# Recognition of a Microcella SRPBCC domain by a nanobody

The surface covered by the nanobody ran across strands, loops and helices of an SRPBCC domain-containing protein from Microcella. It combined aromatic and methionine side chains with scattered acidic groups. All structures and binding effects described here were computed, and none was measured experimentally.

Target sequence (possibly one domain of the protein): MTVIDVQKDTTALTLTFVAEFDAPVDRVWQLWADPRKLERWWGPPEWPATFTRHELHEGGTVNYHMTGPDGTIAGGWWTVTAVDAPRMLAFDDGFADDDGQPHPDMPVTSAVVTLEPVVEGRTRQTLVSTFPSLEVLEQLVGMGMEEGMRQAMSQADAILAEG

Starting nanobody: QVQLVESGGGLVQPGGSLRLSCAASRSIASAAYVGWYRQAPGKERESVASHTFTGRTKYADSVKGRFTISRDNAKNTVYLQMNSLKPEDTAVYYCTTFARPFSGESWGQGTQVTVSS

Here is the predicted structure of the unmutated complex.
């Protein structure tokens, strides 16, 4: 009961995921606002995430890395562009070099997350990712971004089931 | 969904060389990680070599100095140059990629490398 709609728009350069969770808005918000919860679903099980900086306010910085099965580190960063807790989070999302700085040759995407109550104890999450070009959109979709997001939302759903 | 196809395996004598190729069906220029794993009969799959988008490489201790991973993004291909091959390098070799959060790991079907007299 997780991802209910996926829309790719090659004109707007967006990929939109709509998910519904059996949890109130404040609990779904913690999937993003609590870095100890965020890291449990942000990466797939084979590439667990660790969030080392998590400044969830406008202009704040988020840093994380993912650790592969052979110990390889792949870093990422966000710049938070807007927060309206517990309903909305927007950020730029990119690849980080080994010291946590934005990698100049890798693409940056933008994300807007909105949470709205549907009925008592149920929340709809809409995630809109905007890509810098059609080439980048097609590259990342071709590498399984839709399936990876479905996996991430399934992991997020399991966290919510714990109470 | 990207498909990965390994090739270049075969039978080689100890001390010989092989170059494995992994052809990707789509661009992997934005992949955070590309790697080679191997699995010998009766053994668990193990990491051999990896290459990140920052240019860093990592090698298993057993292959350091003998194996070199590289990628050619224009050809959507990852390579593993294997020199000074030993019988213990005998395995099926798999390539894999990982793009970023919310991408799946992609794996090839493997190519057999056999090192024997």
């Amino acid at each position: 009961m997780t991802v209910i709609d996926v829309q790719k728009d090659t004109t707007a350069l967006t990929l939109t995921f709509v998910a519904e969770f059996d949890a109130p808005v404040d609990r779904v918000w913690q999937l993003w606002a609590d870095p100890r919860k965020l890291e449990r679903w942000w990466g797939p099980p084979e590439w667990p995430a660790t969030f080392t900086r998590h400044e969830l306010h406008e202009g704040g910085t988020v840093n994380y890395h993912m650790t592969g099965p052979d110990g390889t580190i792949a870093g990422g960063w966000w710049t938070v562009t807007a927060v309206d807790a517990p309903r909305m989070l927007a950020f730029d999302d990119g690849f980080a070099d080994d010291d946590g700085q934005p990698h100049p040759d890798m693409p940056v995407t933008s994300a807007v997350v909105t949470l709205e109550p549907v009925v008592e104890g149920r929340t709809r999450q809409t995630l809109v990712s905007t890509f810098p070009s059609l080439e980048v959109l097609e590259q990342l979709v071709g590498m399984g971004m839709e399936e990876g997001m479905r996996q991430a939302m399934s992991q997020a759903d399991a966290i919510l089931a714990e109470g | 969904q990207v498909q990965l196809v390994e090739s270049g395996g075969g039978l080689v004598q100890p001390g010989g060389s092989l170059r494995l190729s992994c052809a990707a069906s789509r661009s992997i220029a934005s992949a955070a990680y590309v790697g080679w794993y191997r699995q010998a009969p009766g053994k668990e799959r193990e990491s051999v070599a990896s290459h990140t988008f920052t240019g860093r490489t990592k090698y298993a201790d057993s292959v350091k100095g003998r194996f070199t991973i590289s990628r050619d993004n224009a050809k959507n291909t990852v390579y593993l140059q294997m020199n000074s091959l030993k019988p213990e390098d005998t395995a099926v070799y798999y390539c894999t990629t990982f793009a970023r959060p919310f991408s799946g790991e992609s794996w090839g079907q493997g190519t057999q490398v056999t090192v024997s007299s």

Numbering is sequential along each chain and follows no antibody scheme. Substitutions always refer to the binder, where positions 27–34 lay in CDR1, 50–58 in CDR2 and 98–104 in CDR3. Each mutant was compared with the parent sequence, the best design up to that point, which changed only where stated.

## Mutant 1: CDR3

F98→G/R100→G/G104→E was predicted to be deleterious. Binder F98 had rested against target P44, W47 and M66, while R100 had formed a salt bridge with target D93 and lain along F95 and L140. The glycines gave up these interactions, and the new glutamate sat beside target E147. Lost packing, lost charge pairing and repulsion could all have contributed.

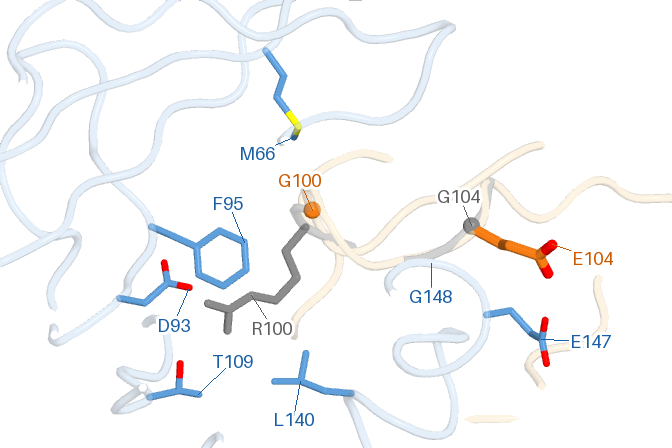
R100→G and G104→E near target D93, F95 and E147, with old side chains in gray, new ones in orange and target residues in blue. In every panel, a dashed line is a polar contact in that particular model; the description keeps to bonds found in a majority of the models.

## Mutant 2: CDR2 and CDR3

S50→K/F53→M/F98→I underperformed badly in silico. Binder S50 had hydrogen-bonded to target D70 and T72, F53 had covered a patch including target A74, F95 and M106, and F98 had met target W47. The mutant could not be placed reliably, so the cost of losing the small hydroxyl group or either ring remained unclear.

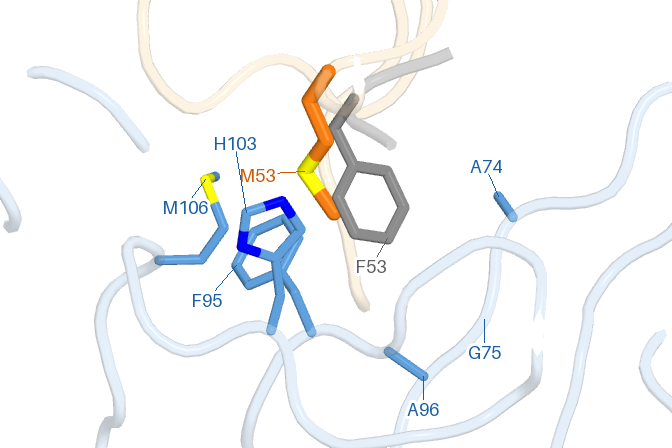
F53→M with target A74, F95, H103 and M106.

## Mutant 3: all three loops

S30→T/F53→H/S103→W was predicted to be neutral and was not retained. Binder position 30 exchanged a hydrogen bond to target Q139 for contact with P107. The histidine preserved much of the phenylalanine's packing and bonded to the backbone of target A96, while the tryptophan reached target F131, L140 and M145. Gains and losses may have cancelled.

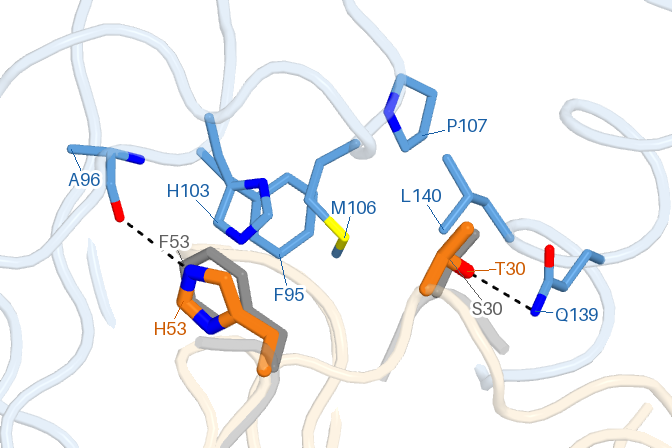
F53→H and S30→T with target F95, A96, P107 and Q139.

## Mutant 4: CDR1 and CDR2

A31→S/R56→P was expected to reduce affinity. The polar serine only grazed target M143, which alanine had contacted closely. Proline could not maintain the salt bridge from binder R56 to target D98, so the mutant probably suffered from weakening a nonpolar contact, a charged one, or both.

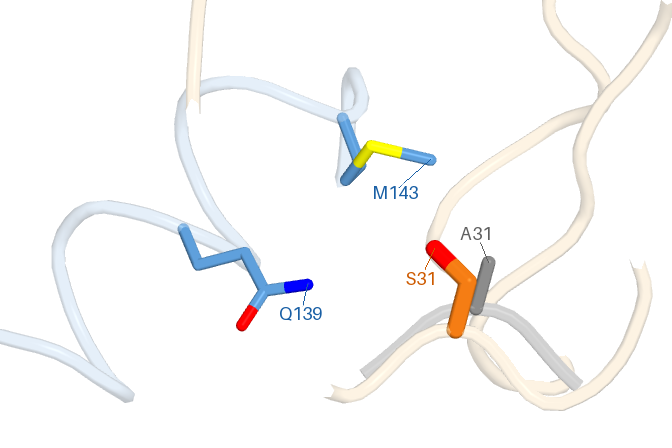
A31→S beside target Q139 and M143.

## Mutant 5: CDR1 and CDR2

In silico, S27→D/F53→I/R56→V underperformed the parent sequence. The aspartate kept the hydrogen bond to target Q139 but brought negative charge near target E135. Isoleucine retained packing with target M106 while losing it with A74 and F95, and valine removed the salt bridge to target D98. Each was a plausible liability.

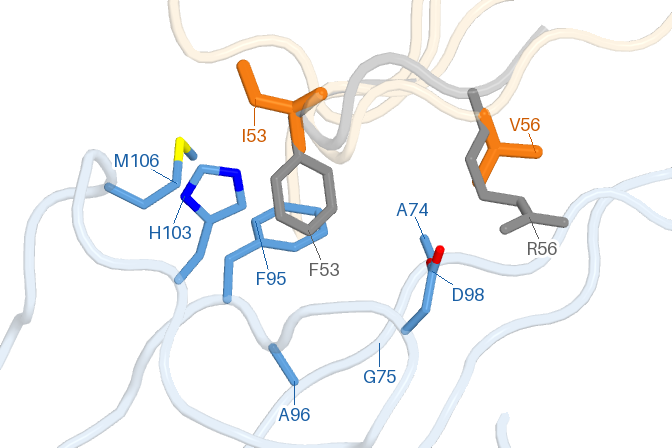
F53→I and R56→V with target A74, F95, D98 and M106.

## Mutant 6: CDR3

F98→V/A99→M was predicted to be strongly deleterious, and no dependable binding geometry emerged. In the parent sequence, F98 lay against target P44, W47 and M66, and A99 against target M143. Shrinking the ring while enlarging its neighbor may have spoiled the fit at the base of the loop.

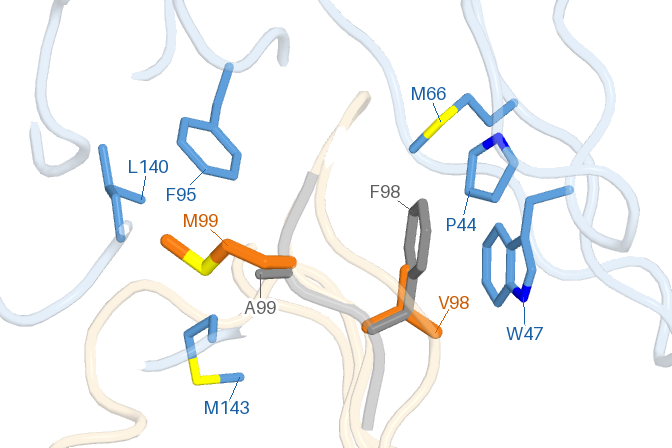
F98→V and A99→M with target P44, W47, M66 and M143.

## Mutant 7: CDR1 and CDR3

A31→L/P101→Y outperformed the starting design in silico and became the parent sequence. Leucine met target M106, whereas alanine had met M143. Tyrosine left the proline's site at target W42, Y64 and M66 for F95, T109 and L140, and hydrogen-bonded to the backbone of target P107. The new contacts apparently outweighed the loss of hydrogen bonds from binder S27 and S30 to target Q139.

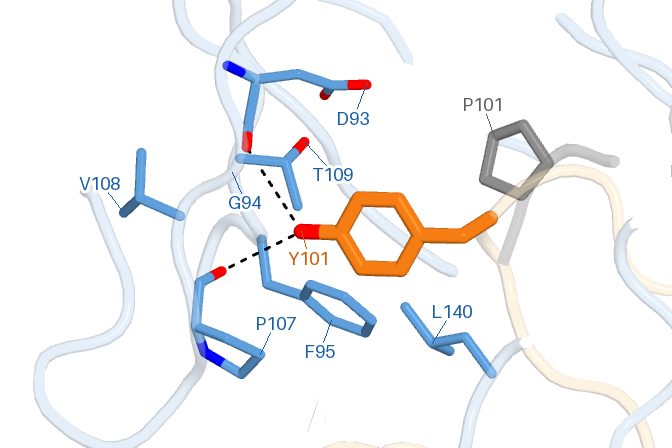
P101→Y among target F95, P107, T109 and L140.

## Mutant 8: CDR1 and CDR3

Reduced affinity was expected for Y33→S/R100→F/S103→Y. Serine still touched target W47 but lacked the tyrosine's contacts with T72 and D70, including its hydrogen bond. Phenylalanine lay against target M66 and F95, yet could not reproduce arginine's salt bridge to target D93 or its hydrogen bonds to Y64 and the G94 backbone. Contact between binder Y103 and target G144 and M145 evidently did not compensate.

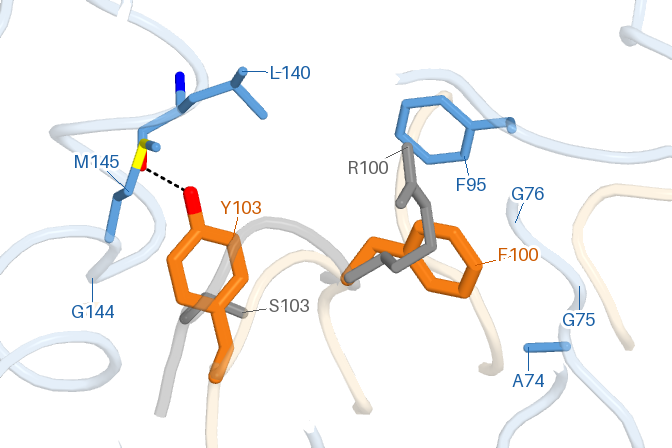
R100→F and S103→Y with target A74, F95, G144 and M145.

## Mutant 9: CDR1 and CDR2

L31→A/T54→S/K58→N underperformed in silico. Restoring alanine traded target M106 for M143, and the CDR1 hydrogen bonds to target Q139 returned. Binder position 54 remained peripheral, while asparagine lost the lysine's hydrogen bond to the backbone of target D70. The result was consistent with a useful role for binder L31, K58 or both.

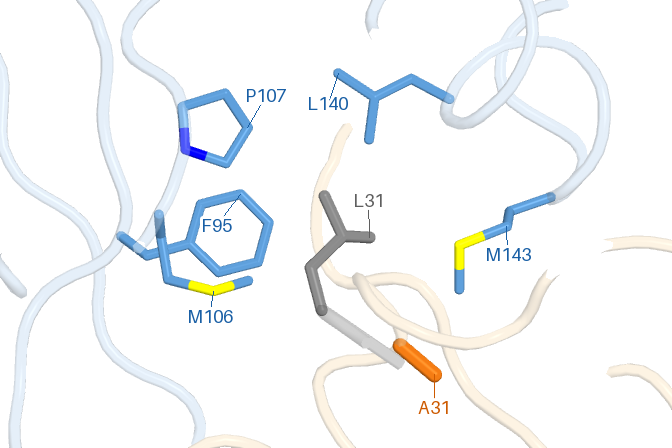
L31→A with target F95, M106 and M143.

## Mutant 10: CDR1 and CDR3

Y33→H/F98→V/S103→I was predicted to be deleterious. Histidine no longer engaged target D70, and valine kept target W47 but fell short of P44 and M66. Isoleucine spread over target L140, M143, G144 and M145, where serine had met only M143. That added surface apparently could not offset the loss of the larger rings.

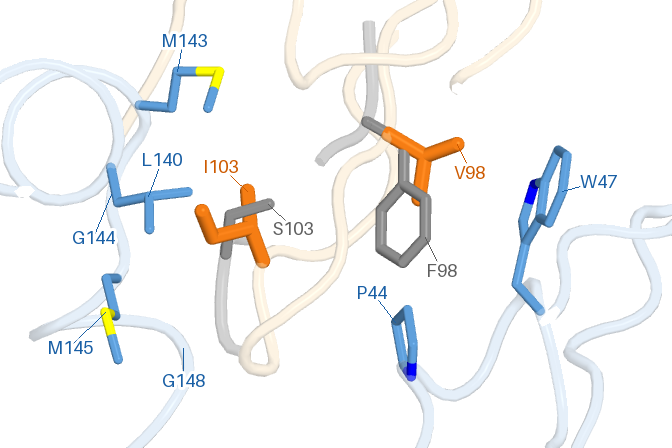
S103→I and F98→V with target P44, W47, L140 and M145.

## Mutant 11: CDR1 and CDR3

A29→L/Y101→P/G104→S was expected to enhance affinity, and all three substitutions were carried forward. Proline gave up the tyrosine's contacts and returned to target W42 and M66. Serine kept glycine's backbone hydrogen bond to target G144, added one to M143 and lay against E147. Leucine, like the alanine before it, touched the target only lightly. The reversion suggested that tyrosine was dispensable and that L31 might have accounted for the gain in mutant 7.

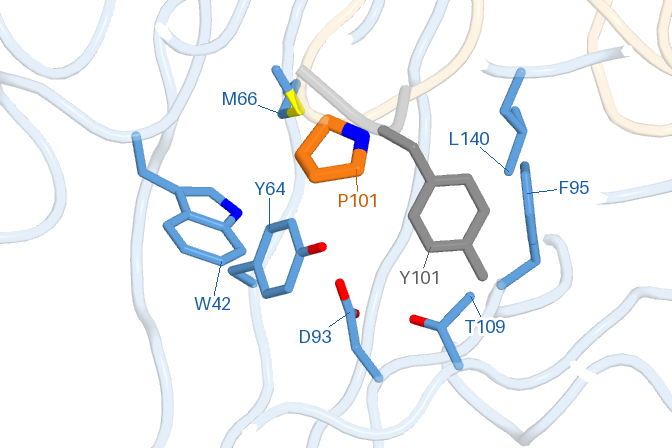
Y101→P with target W42, Y64, M66 and F95.

## Mutant 12: CDR1 and CDR3

S30→D/V34→M/F98→W was predicted to be beneficial and replaced the parent sequence. Binder positions 30 and 34 made no persistent target contact before or after. Tryptophan occupied the same site as phenylalanine, against target P44, W47 and M66, and its broader ring may have filled it better. Hydrogen bonds also appeared from the binder I28 backbone to target Q139 and from binder T54 to target D98, so indirect effects were possible.

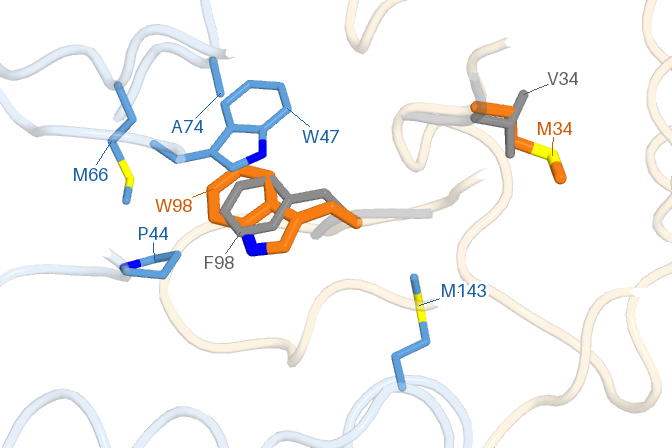
F98→W and V34→M with target P44, W47 and M66.

## Mutant 13: CDR1 and CDR3

I28→M/A99→W was expected to reduce affinity sharply. Methionine stayed against target M143, but the backbone hydrogen bond to Q139 disappeared. Tryptophan extended beyond M143 to target F95, M106, P107 and L140, the first three of which binder L29 contacted in the parent sequence. L29 lost F95, suggesting that the bulky ring competed for occupied space.

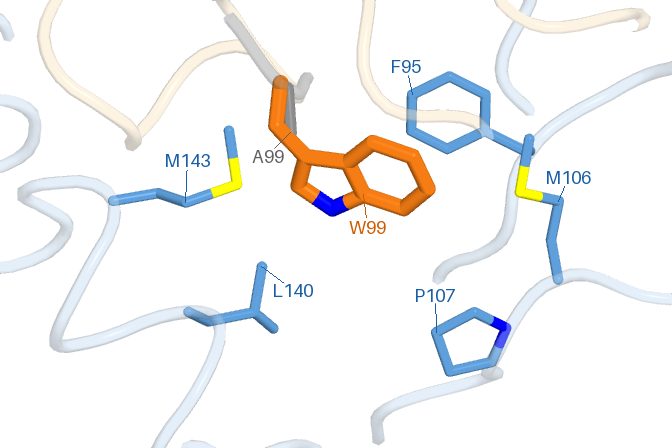
A99→W among target F95, M106, P107, L140 and M143.

## Mutant 14: all three loops

I28→F/F53→Y/S103→R underperformed in silico. Binder position 28 kept target M143 but lost its backbone bond to Q139. Tyrosine hydrogen-bonded to the backbone of target G75 while leaving W47 and T72, and arginine stretched across target L140 and M145, bonding to the M143 backbone. With gains as well as losses, the contacts did not clearly explain the result.

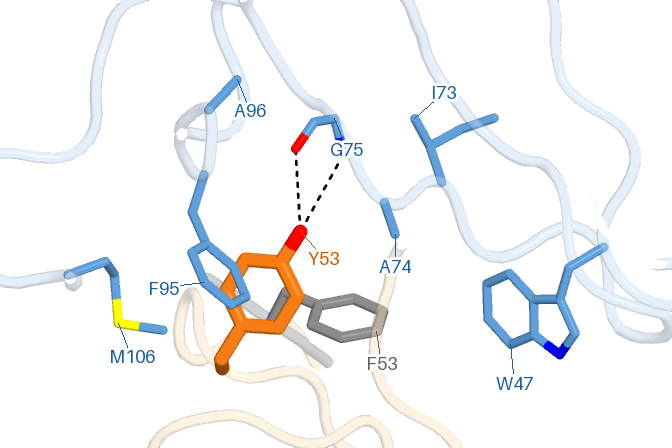
F53→Y with target W47, A74, G75 and F95.

## Mutant 15: CDR1 and CDR3

A strongly deleterious effect was predicted for L31→Y/W98→L/F102→Y. Binder Y31 spread from target M106 onto F95, P107 and L140, while binder L29 lost F95. Leucine at 98 no longer reached target M66. Binder Y102 kept target W42 and M149 but exchanged G43 and A152 for M145. Crowding in CDR1, an underfilled site at 98 and a hydroxyl in nonpolar surroundings were all possible causes.

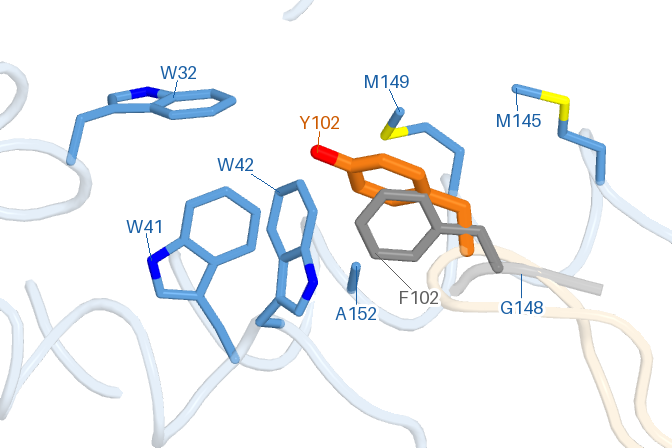
F102→Y with target W42, M145, M149 and A152.

## Mutant 16: CDR1 and CDR2

L29→N/F53→V fell far behind in silico. Asparagine hydrogen-bonded to target Q139 but abandoned the leucine's patch of F95, M106 and P107. Valine merely brushed target M106, whereas phenylalanine had spanned W47, T72, A74 and F95. Withdrawing both hydrophobic groups from around target F95 probably cost more than the polar contact returned.

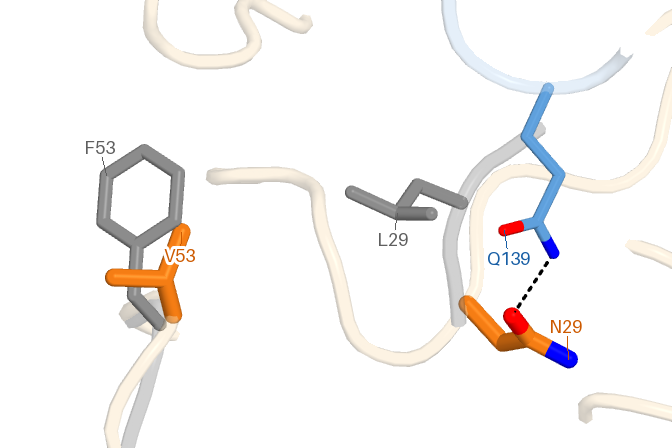
L29→N and F53→V with target Q139, the old binder laid onto the new pose.

## Mutant 17: CDR1 and CDR3

L31→I/R100→G was expected to reduce affinity. Isoleucine kept target M106 and added F95. Glycine erased the salt bridge to target D93, the hydrogen bonds to Y64 and G94, and the arginine's packing. This loss seemed the likelier cause, although it was not tested alone.

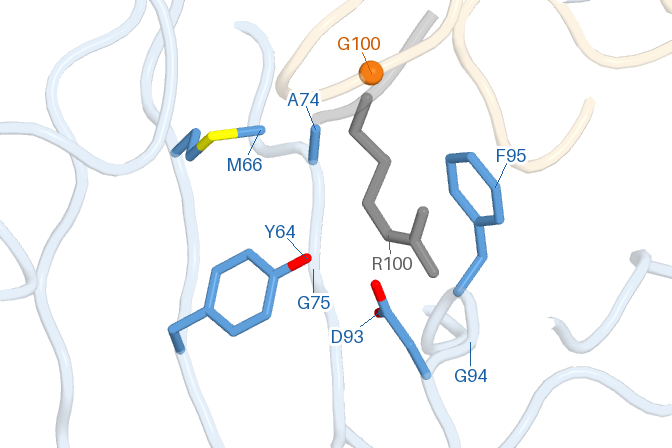
R100→G with target Y64, D93, G94 and F95.

## Mutant 18: CDR2 and CDR3

S50→E/R100→E/P101→G was predicted to be severely deleterious, and its position on the target was uncertain. Acids replaced binder S50 and R100, the partners of target D70 and D93, which invited repulsion. Glycine also removed the proline ring from target W42 and M66 and may have loosened the loop.

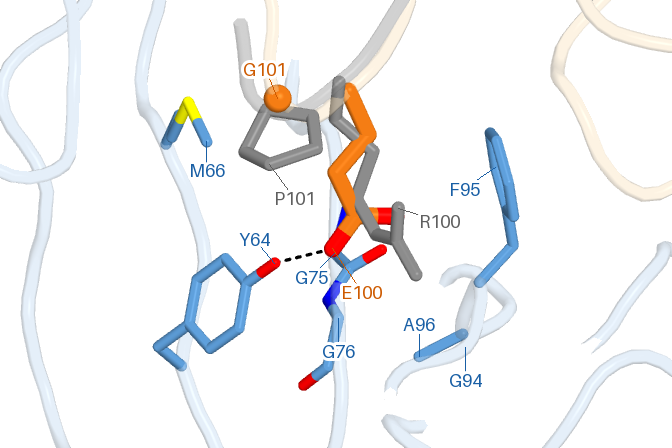
R100→E and P101→G with target Y64, M66, G94 and F95.

## What the predictions favored

The best design was mutant 12, which carried A29→L/S30→D/A31→L/V34→M/F98→W/G104→S relative to the start. It far outperformed the starting nanobody in silico, and its interface was modelled with confidence.

Final nanobody: QVQLVESGGGLVQPGGSLRLSCAASRSILDLAYMGWYRQAPGKERESVASHTFTGRTKYADSVKGRFTISRDNAKNTVYLQMNSLKPEDTAVYYCTTWARPFSSESWGQGTQVTVSS

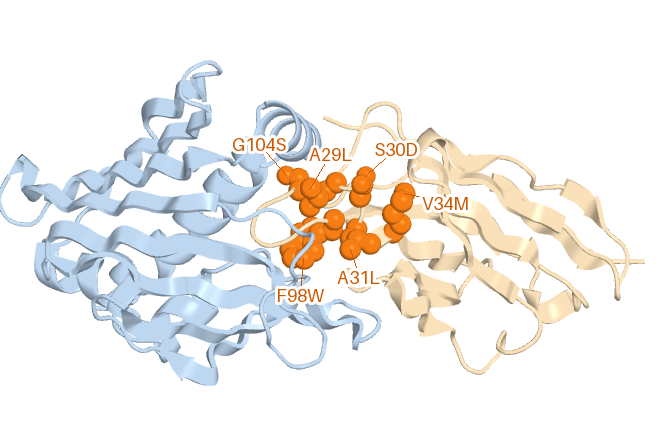
The final complex, with the target in pale blue, the binder in pale orange and side chains that differ from the start as orange spheres.

Because substitutions were always combined, the preferences at individual positions remained inferences. In CDR3, the predictions favored a large aromatic residue at 98 against target P44, W47 and M66, and arginine at 100 to pair with target D93. Binder P101 and F102 covered target W42 and its nonpolar neighbors. Small residues suited 99, 103 and 104, beside target M143 and G144.

In CDR1 and CDR2, the favored arrangement placed leucines at 29 and 31 and phenylalanine at 53 on the target surface around F95 and M106, although histidine at 53 appeared in a neutral mutant. Binder I28 met target M143 and Q139, Y33 and S50 hydrogen-bonded to target D70, and R56 paired with target D98.

The predictions argued against aliphatic residues or glycine at 98, removal of R100, bulk at 99, and acids facing target D70, D93 or E147. Large side chains at 103 added contacts but never appeared in an improved mutant. Overall, the models favored closely fitted hydrophobic groups, with basic or hydrogen-bonding partners for the target's aspartates.